Client: An arginine stands out at this site, on a loop beside a helix of the target, a SPOR domain-containing protein from Stutzerimonas balearica. The binder is a nanobody.

Target sequence: MRPVAPTSAPATTEAASAPVRTGWVVQVARVSNRNTAEALQERLRAEGYDAFIGDAGAMTLVYAGPLADRDEANRLRDRLSAEQRLDGIVVRIGDD

Starting nanobody: EVQLVESGGGLVQAGGSLRLSCVASGIDIESVQMAWYRQPPGNERDWVATIIWNLRDYADSVKGRFTVSRDNAKNTLYLQMNSLEPEDTATYYCWDGRSNIWGQGTLVTVSS

Backbone model:
Amino acid sequence: MRPVAPTSAPATTEAASAPVRTGWVVQVARVSNRNTAEALQERLRAEGYDAFIGDAGAMTLVYAGPLADRDEANRLRDRLSAEQRLDGIVVRIGDD
Amino acid sequence: EVQLVESGGGLVQAGGSLRLSCVASGIDIESVQMAWYRQPPGNERDWVATIIWNLRDYADSVKGRFTVSRDNAKNTLYLQMNSLEPEDTATYYCWDGRSNIWGQGTLVTVSS
């Protein structure tokens, strides 16, 4: 059982510009300022990672991926940790 | 196992300064998103500041007055709070965004 995140109840999605993605991802950030999320996304892309942004209410999420299976996402997580010193969490996102 | 221990809270007059510390164990704070939140008396917990990599972000209410930083050798996150106002009175919490773990909090009281 983990402590409750300060994220409020289920997020209202307002992002019109963020592409909808599905699959396994490495979540590396939860930020309230979209400009910070975009800066992180840009830096990840400059390092050769496929990165994108999602929304969760008042928060903006930054992901690396998506990948078709969990083992690929685990390897990406480990690579981000080893090469960029950026520890993320493997999660499944999206809809069909 | 991740533990976060905040300290540095206390009573301070309006206009004063405090520096909060959050000592982490079980994670390398350099590698994860860290944040400060606060819970004013009788209110919900509000976001204050975030640090990830070399990027920092602040709630509008504290921009220019608060600075988040870390000392990676001590695995410690800091919040420097300047120009404190009575509205800054709250319990301040350190948060680890990777594990979603909270500290126990440190109380800051700003008197007018």

Consultant: That is target R85, which pairs with binder D28 and E30. Numbering runs sequentially along each chain, without an antibody scheme. Every structure and every shift in binding here is computed rather than measured. The template, meaning the best design so far, is the base and comparison for each variant.

Client: Binder S31 in CDR1 rests against target D87, with a backbone hydrogen bond, and N100 in CDR3 grazes target R30. Suppose S31G/N100E is present. Is the predicted binding poorer?

Consultant: No, better, and this becomes the template. Glycine keeps the backbone bond, while E100 forms a salt bridge with target R30. That pairing may explain the gain, though neither change is tested alone.

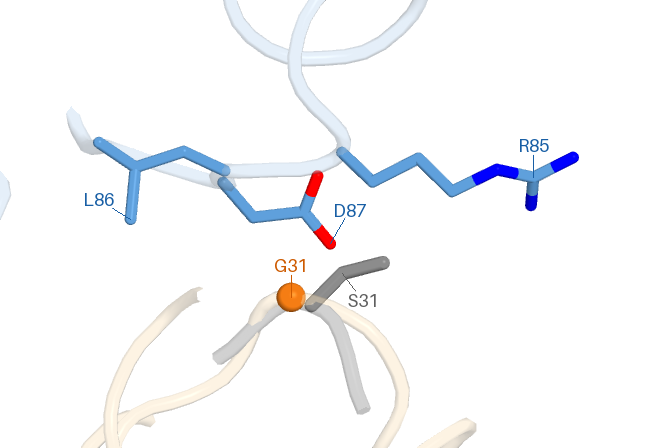
S31G beside target R85, L86 and D87, with old side chains gray, new ones orange and target residues blue. These views use one predicted model apiece and draw its polar contacts as dashes; the text goes by what most predictions agree on, which may be fewer bonds.

Client: Binder G31 bonds to the backbone of target D87, and binder Q33 to that of target R30. Is G31H/Q33I worth keeping?

Consultant: No, predicted binding declines sharply, and no reliable pose emerges. Isoleucine cannot make glutamine's side-chain hydrogen bond, which may matter, but the histidine could also contribute.

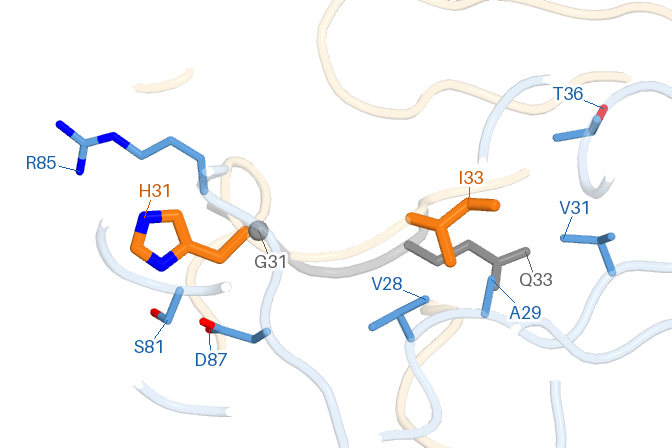
G31H/Q33I near target A29, V31, R85 and D87.

Client: Binder D57 in CDR2 hydrogen-bonds to target N33 and T36, and binder R98 forms a salt bridge with target D87. How is modelled binding affected by D57E/R98L?

Consultant: It isn't, really, so the template stays. E57 lies against target N33 and T36, and L98 against D87 and G88. This packing, with new contacts elsewhere, may offset the lost polar bonds.

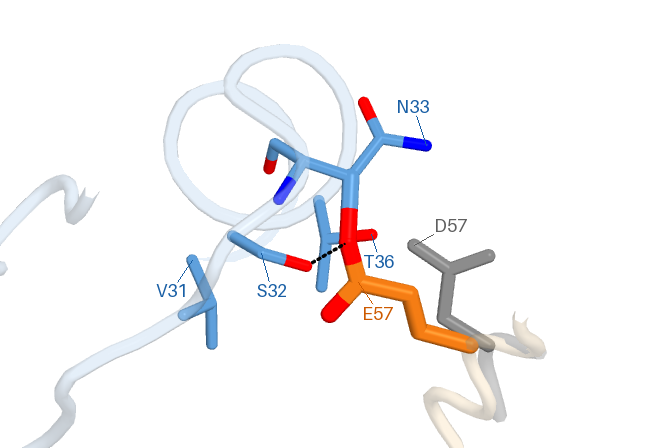
D57E by target N33 and T36, with the old binder laid onto the new pose.

Client: Binder E30 pairs with target R85, and binder I52 sits against target A29, L40 and L86. Is E30Q/I52P predicted to be favourable or unfavourable?

Consultant: Very unfavourable, with no trustworthy pose. Glutamine removes a charge, while proline constrains the backbone and may distort CDR2. Either could be responsible.

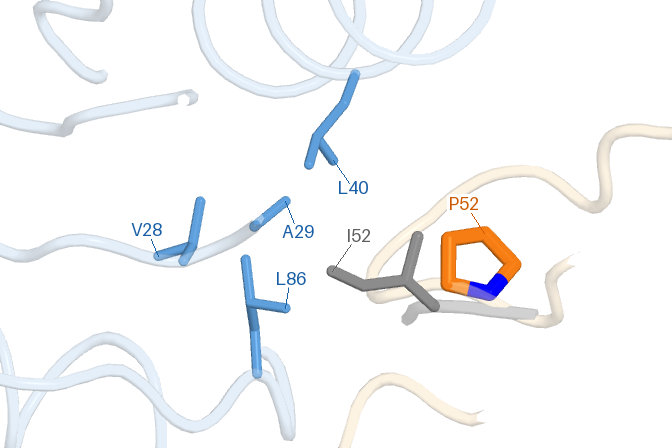
I52P laid onto the template's pose, near target A29, L40 and L86.

Client: What is the expected outcome of E30R/L55M? Binder E30 has that salt bridge, and L55 touches target A39.

Consultant: Probably diminished binding. Methionine reaches target T36, A39 and L40, but the new arginine sits close to target R85. Repulsion there plausibly outweighs the added packing.

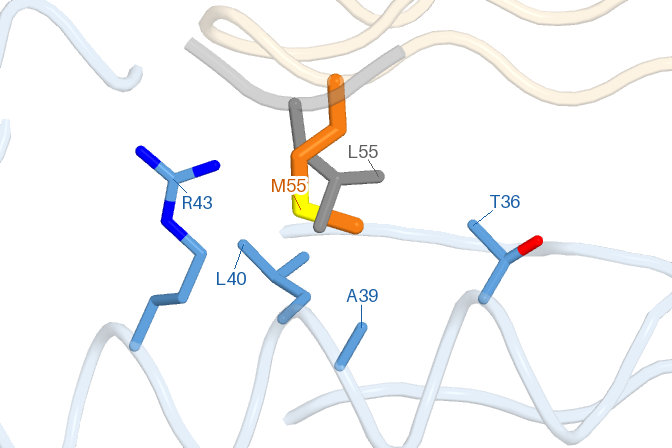
L55M beside target T36, A39, L40 and R43.

Client: Binder W53 lies against target L40, R43, L44, E47, Q84 and L86, and hydrogen-bonds to the backbone of Q84. Which direction does predicted binding move with W53D?

Consultant: Steeply downward, and the pose becomes uncertain. A small, charged aspartate probably cannot replace a broad ring among those leucines.

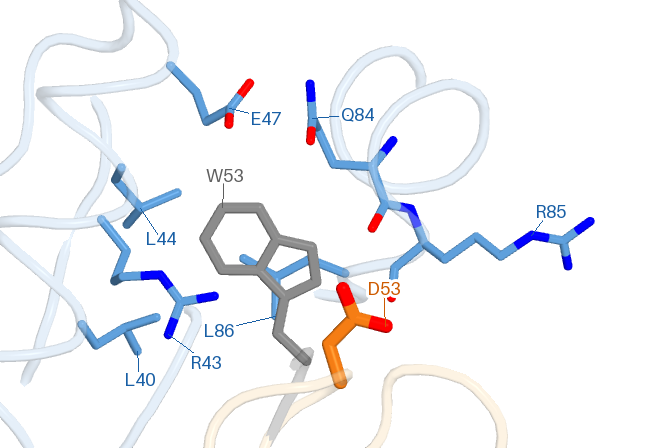
W53D laid onto the template's pose, among target L40, R43, L44, Q84 and L86.

Client: Suppose E30W/G31N is present, where the binder now meets target R85 and the backbone of D87. Is the predicted binding poorer?

Consultant: Yes, far poorer, with no dependable pose. Losing the E30 salt bridge is a candidate reason, but it cannot be separated from the added bulk or the asparagine.

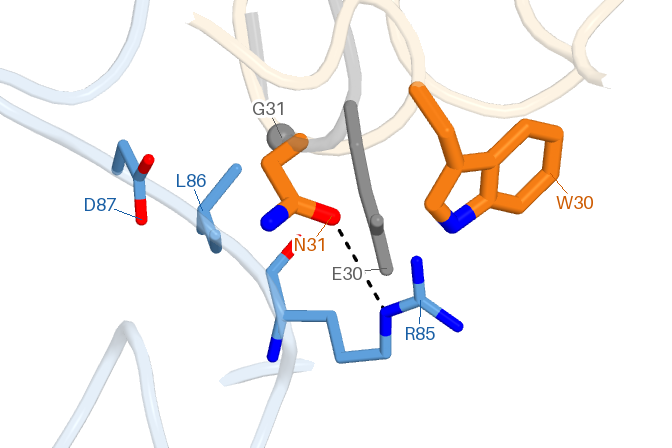
E30W/G31N near target R85, L86 and D87.

Client: Binder L55 touches only target A39. Is L55K worth adopting?

Consultant: No, predicted binding falls heavily, and the model cannot place the binder with confidence. Lysine may be unwelcome because it brings positive charge to a nonpolar contact near target R43.

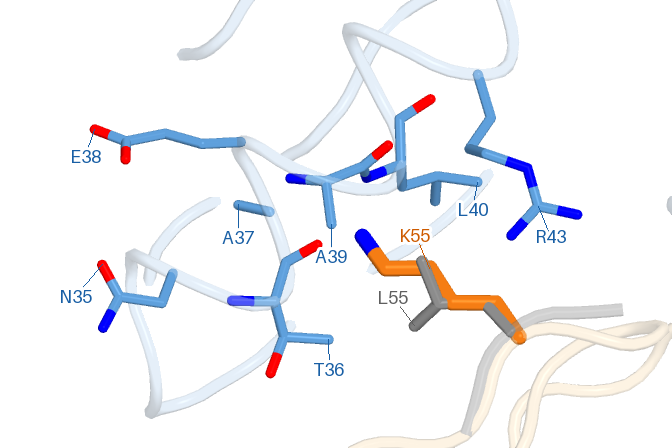
L55K laid onto the template's pose, by target A39, L40 and R43.

Client: Binder W53 covers the leucine patch, while W95 in CDR3 only brushes target R30. How is computed binding affected by W53A/W95L?

Consultant: Negatively. A53 retains only target L86, and L95 has no lasting contact with the target. The lost packing at 53 seems the likelier cause.

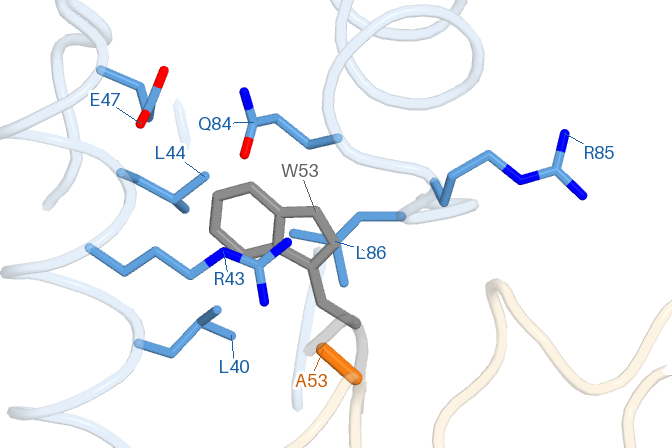
W53A facing target L40, R43, L44, Q84 and L86.

Client: Next to that same W53, binder N54 hydrogen-bonds to target R43. Is W53I/N54R predicted to be favourable or unfavourable?

Consultant: Strongly unfavourable, with no credible pose. Isoleucine lacks tryptophan's reach and its hydrogen-bond donor, and R54 may repel target R43. Their separate shares are unknown.

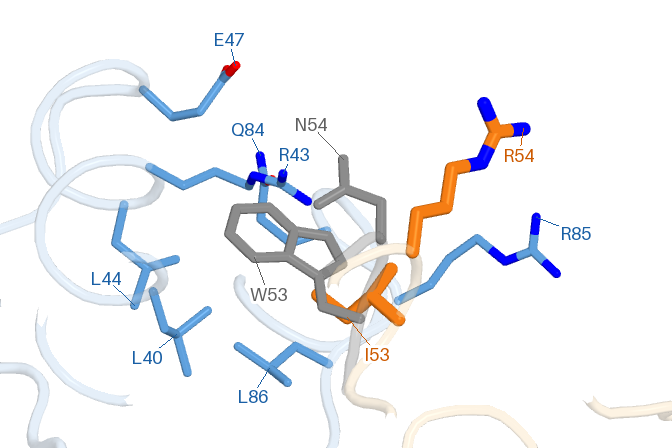
W53I/N54R near target L40, R43, Q84 and L86.

Client: What is the expected outcome of W95V alone, given that binder W95 hardly reaches target R30?

Consultant: Probably improved binding, and it becomes the template. Valine makes no stable target contact, so the benefit looks indirect. Binder Q33 now packs against target A29 and V31, and binder D28 pairs with target R85, although binder R98 loses its salt bridge and I52 its contact with target A29. Removing bulk may let the neighbours settle.

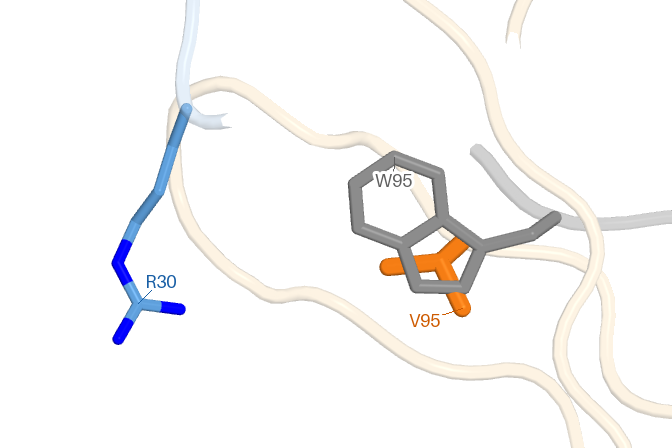
W95V near target R30.

Client: Which direction does modelled binding move with N54W, at the binder's hydrogen bond to target R43?

Consultant: Far downward. The tryptophan only skims target R43, and binder R98 loses a backbone bond to target Q27. A small polar residue seems to suit this spot better than a large ring.

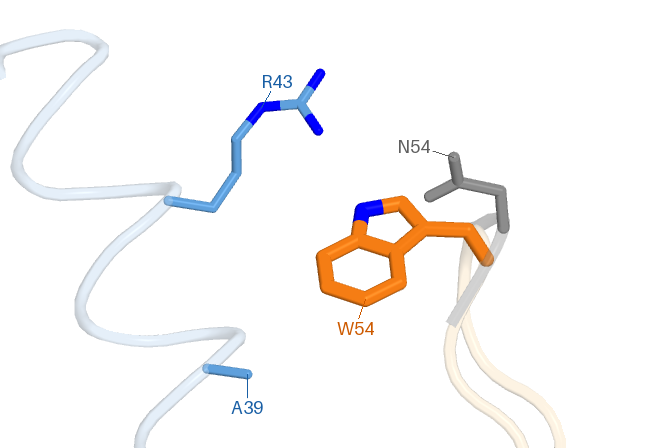
N54W beside target A39 and R43.

Client: Binder I52 now touches target L40 and L86. Suppose I52V is present. Is the predicted binding poorer?

Consultant: Yes, poorer. Valine keeps target L40 but loses L86, and some contacts elsewhere slip. One carbon smaller, it is apparently too short to span the leucines.

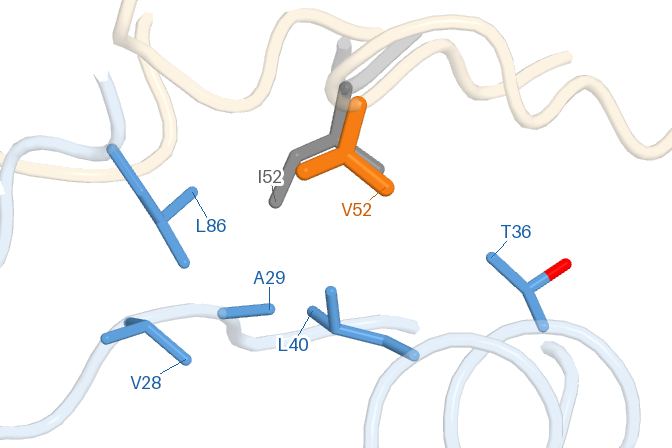
I52V near target L40 and L86.

Client: Binder E100 lies against target R30 in a salt bridge. Is E100R worth keeping?

Consultant: No, predicted binding declines greatly, leaving no reliable pose. Reversing the charge probably turns attraction to target R30 into repulsion.

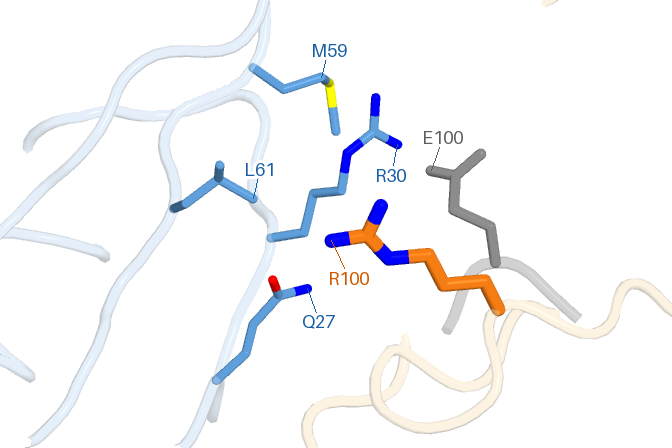
E100R laid onto the template's pose, near target Q27, R30 and M59.

Client: Binder G31 offers just its backbone bond to target D87, and E100 still pairs with target R30. How is predicted binding affected by G31Y/E100W?

Consultant: Very positively, and this is the new template. Y31 keeps the backbone bond and lies against target R85 and D87, while W100 covers target R30 and M59. Binder G97 also gains a backbone bond with target R30. Aromatic rings pack well against arginines, which may more than repay the salt bridges lost at binder E100 and D28. The credit belongs to the pair.

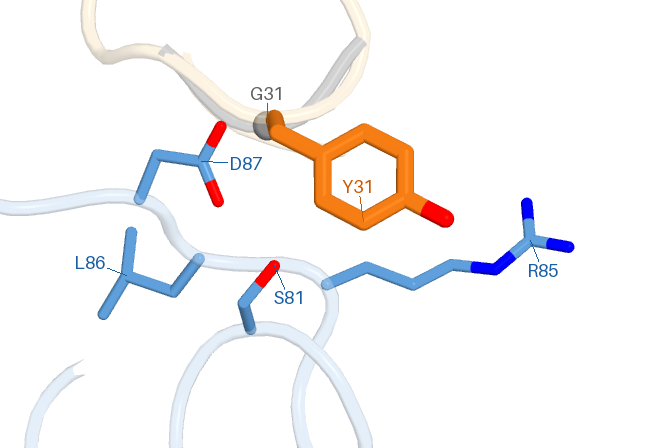
G31Y beside target S81, R85, L86 and D87.

Client: With binder Y31 resting on target R85 and D87, is Y31D predicted to be favourable or unfavourable?

Consultant: Highly unfavourable. Aspartate keeps the backbone bond and gains a salt bridge with target R85, but it also sits near the negative D87, and binder G97 loses its backbone bond. Repulsion and the missing ring likely outweigh the new pairing.

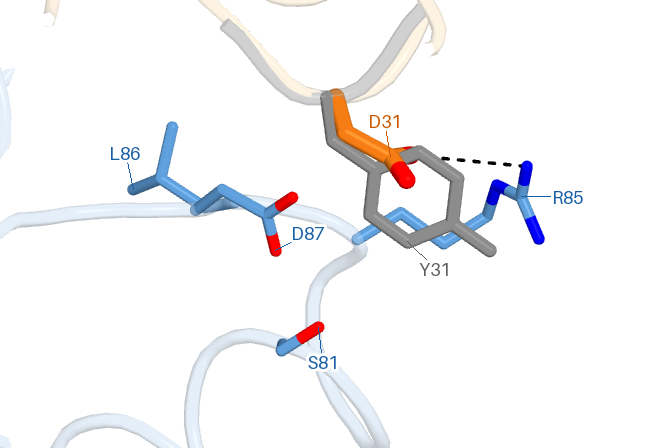
Y31D beside target S81, R85, L86 and D87.

Client: Binder R98 now makes a backbone hydrogen bond to target Q27 and packs against V28, G88 and I89. What is the expected outcome of R98E?

Consultant: Probably much diminished binding, with no convincing pose. Glutamate is shorter and brings negative charge near target D87. The earlier neutral variant containing L98 suggests that positive charge itself may be dispensable.

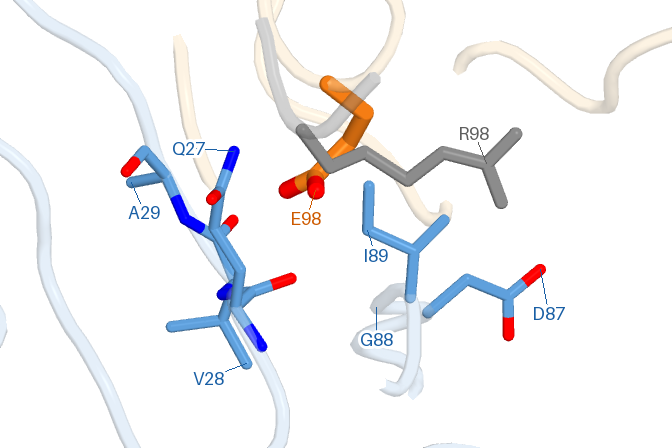
R98E laid onto the template's pose, near target Q27, V28, D87 and I89.

Client: Which direction does computed binding move with I52L, where the binder meets target L40 and L86?

Consultant: Nowhere; it stays about flat, and the template keeps isoleucine. Leucine touches both residues too, which suggests that sufficient nonpolar reach matters more than the branching pattern.

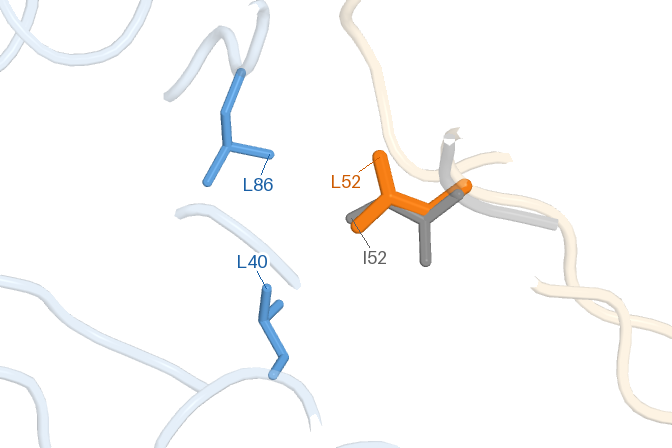
I52L against target L40 and L86.

Client: Binder V32 grazes target D87, and R98 runs along target Q27, V28, G88 and I89. Suppose V32L/R98Y is present. Is the predicted binding poorer?

Consultant: Yes, much poorer, and the pose is unresolved. Leucine might crowd the base of CDR1, or a rigid ring might fit badly where flexible arginine lies. The contacts cannot say which.

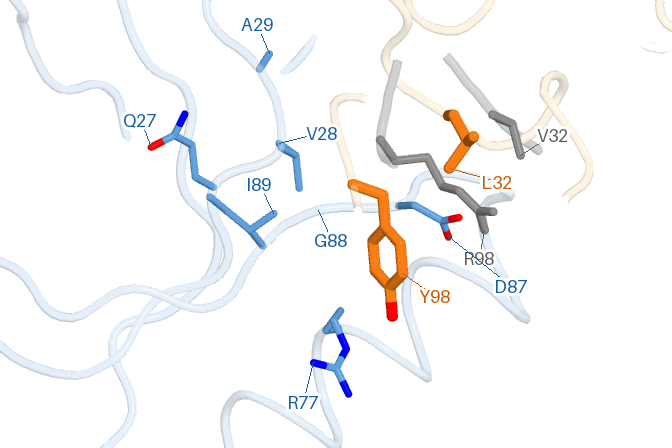
V32L/R98Y near target Q27, V28, D87, G88 and I89.

Client: Which design is best overall?

Consultant: The template carrying S31Y/W95V/N100W relative to the start. It is predicted to bind far better than the starting nanobody, with a confidently modelled interface.

Final sequence: EVQLVESGGGLVQAGGSLRLSCVASGIDIEYVQMAWYRQPPGNERDWVATIIWNLRDYADSVKGRFTVSRDNAKNTLYLQMNSLEPEDTATYYCVDGRSWIWGQGTLVTVSS

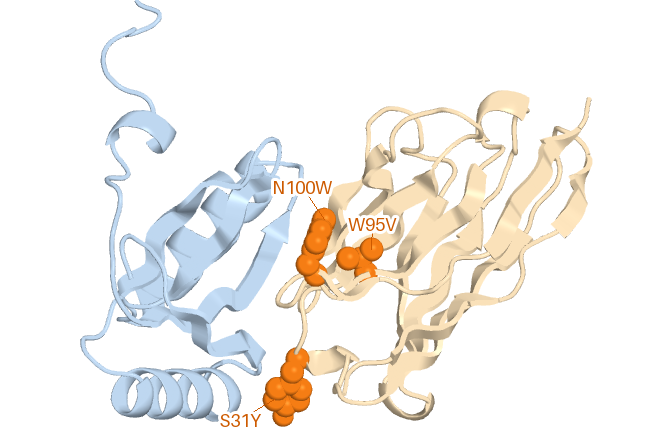
The whole final complex, with the target pale blue, the binder pale orange and side chains that differ from the start as orange spheres.

Client: What does this target want from a binder?

Consultant: The predictions favour nonpolar cover for target L40 and L86, from tryptophan at binder 53 and isoleucine or leucine at 52. They favour aromatic rings at binder 31 and 100, against target R85 and R30, and a small valine at 95. Around these, they support keeping binder N54 near target R43, L55 by the helix and R98 along the strands. Binder E30 and Q33 also look worth retaining, though both are only changed alongside other residues.

The predictions argue against shrinking binder 52 or 53, enlarging 54, placing positive charge at 30, 55 or 100, and placing negative charge at 31, 53 or 98. A salt bridge to one target arginine is a poor guide by itself, because the neighbouring charges and the packing appear to count as well.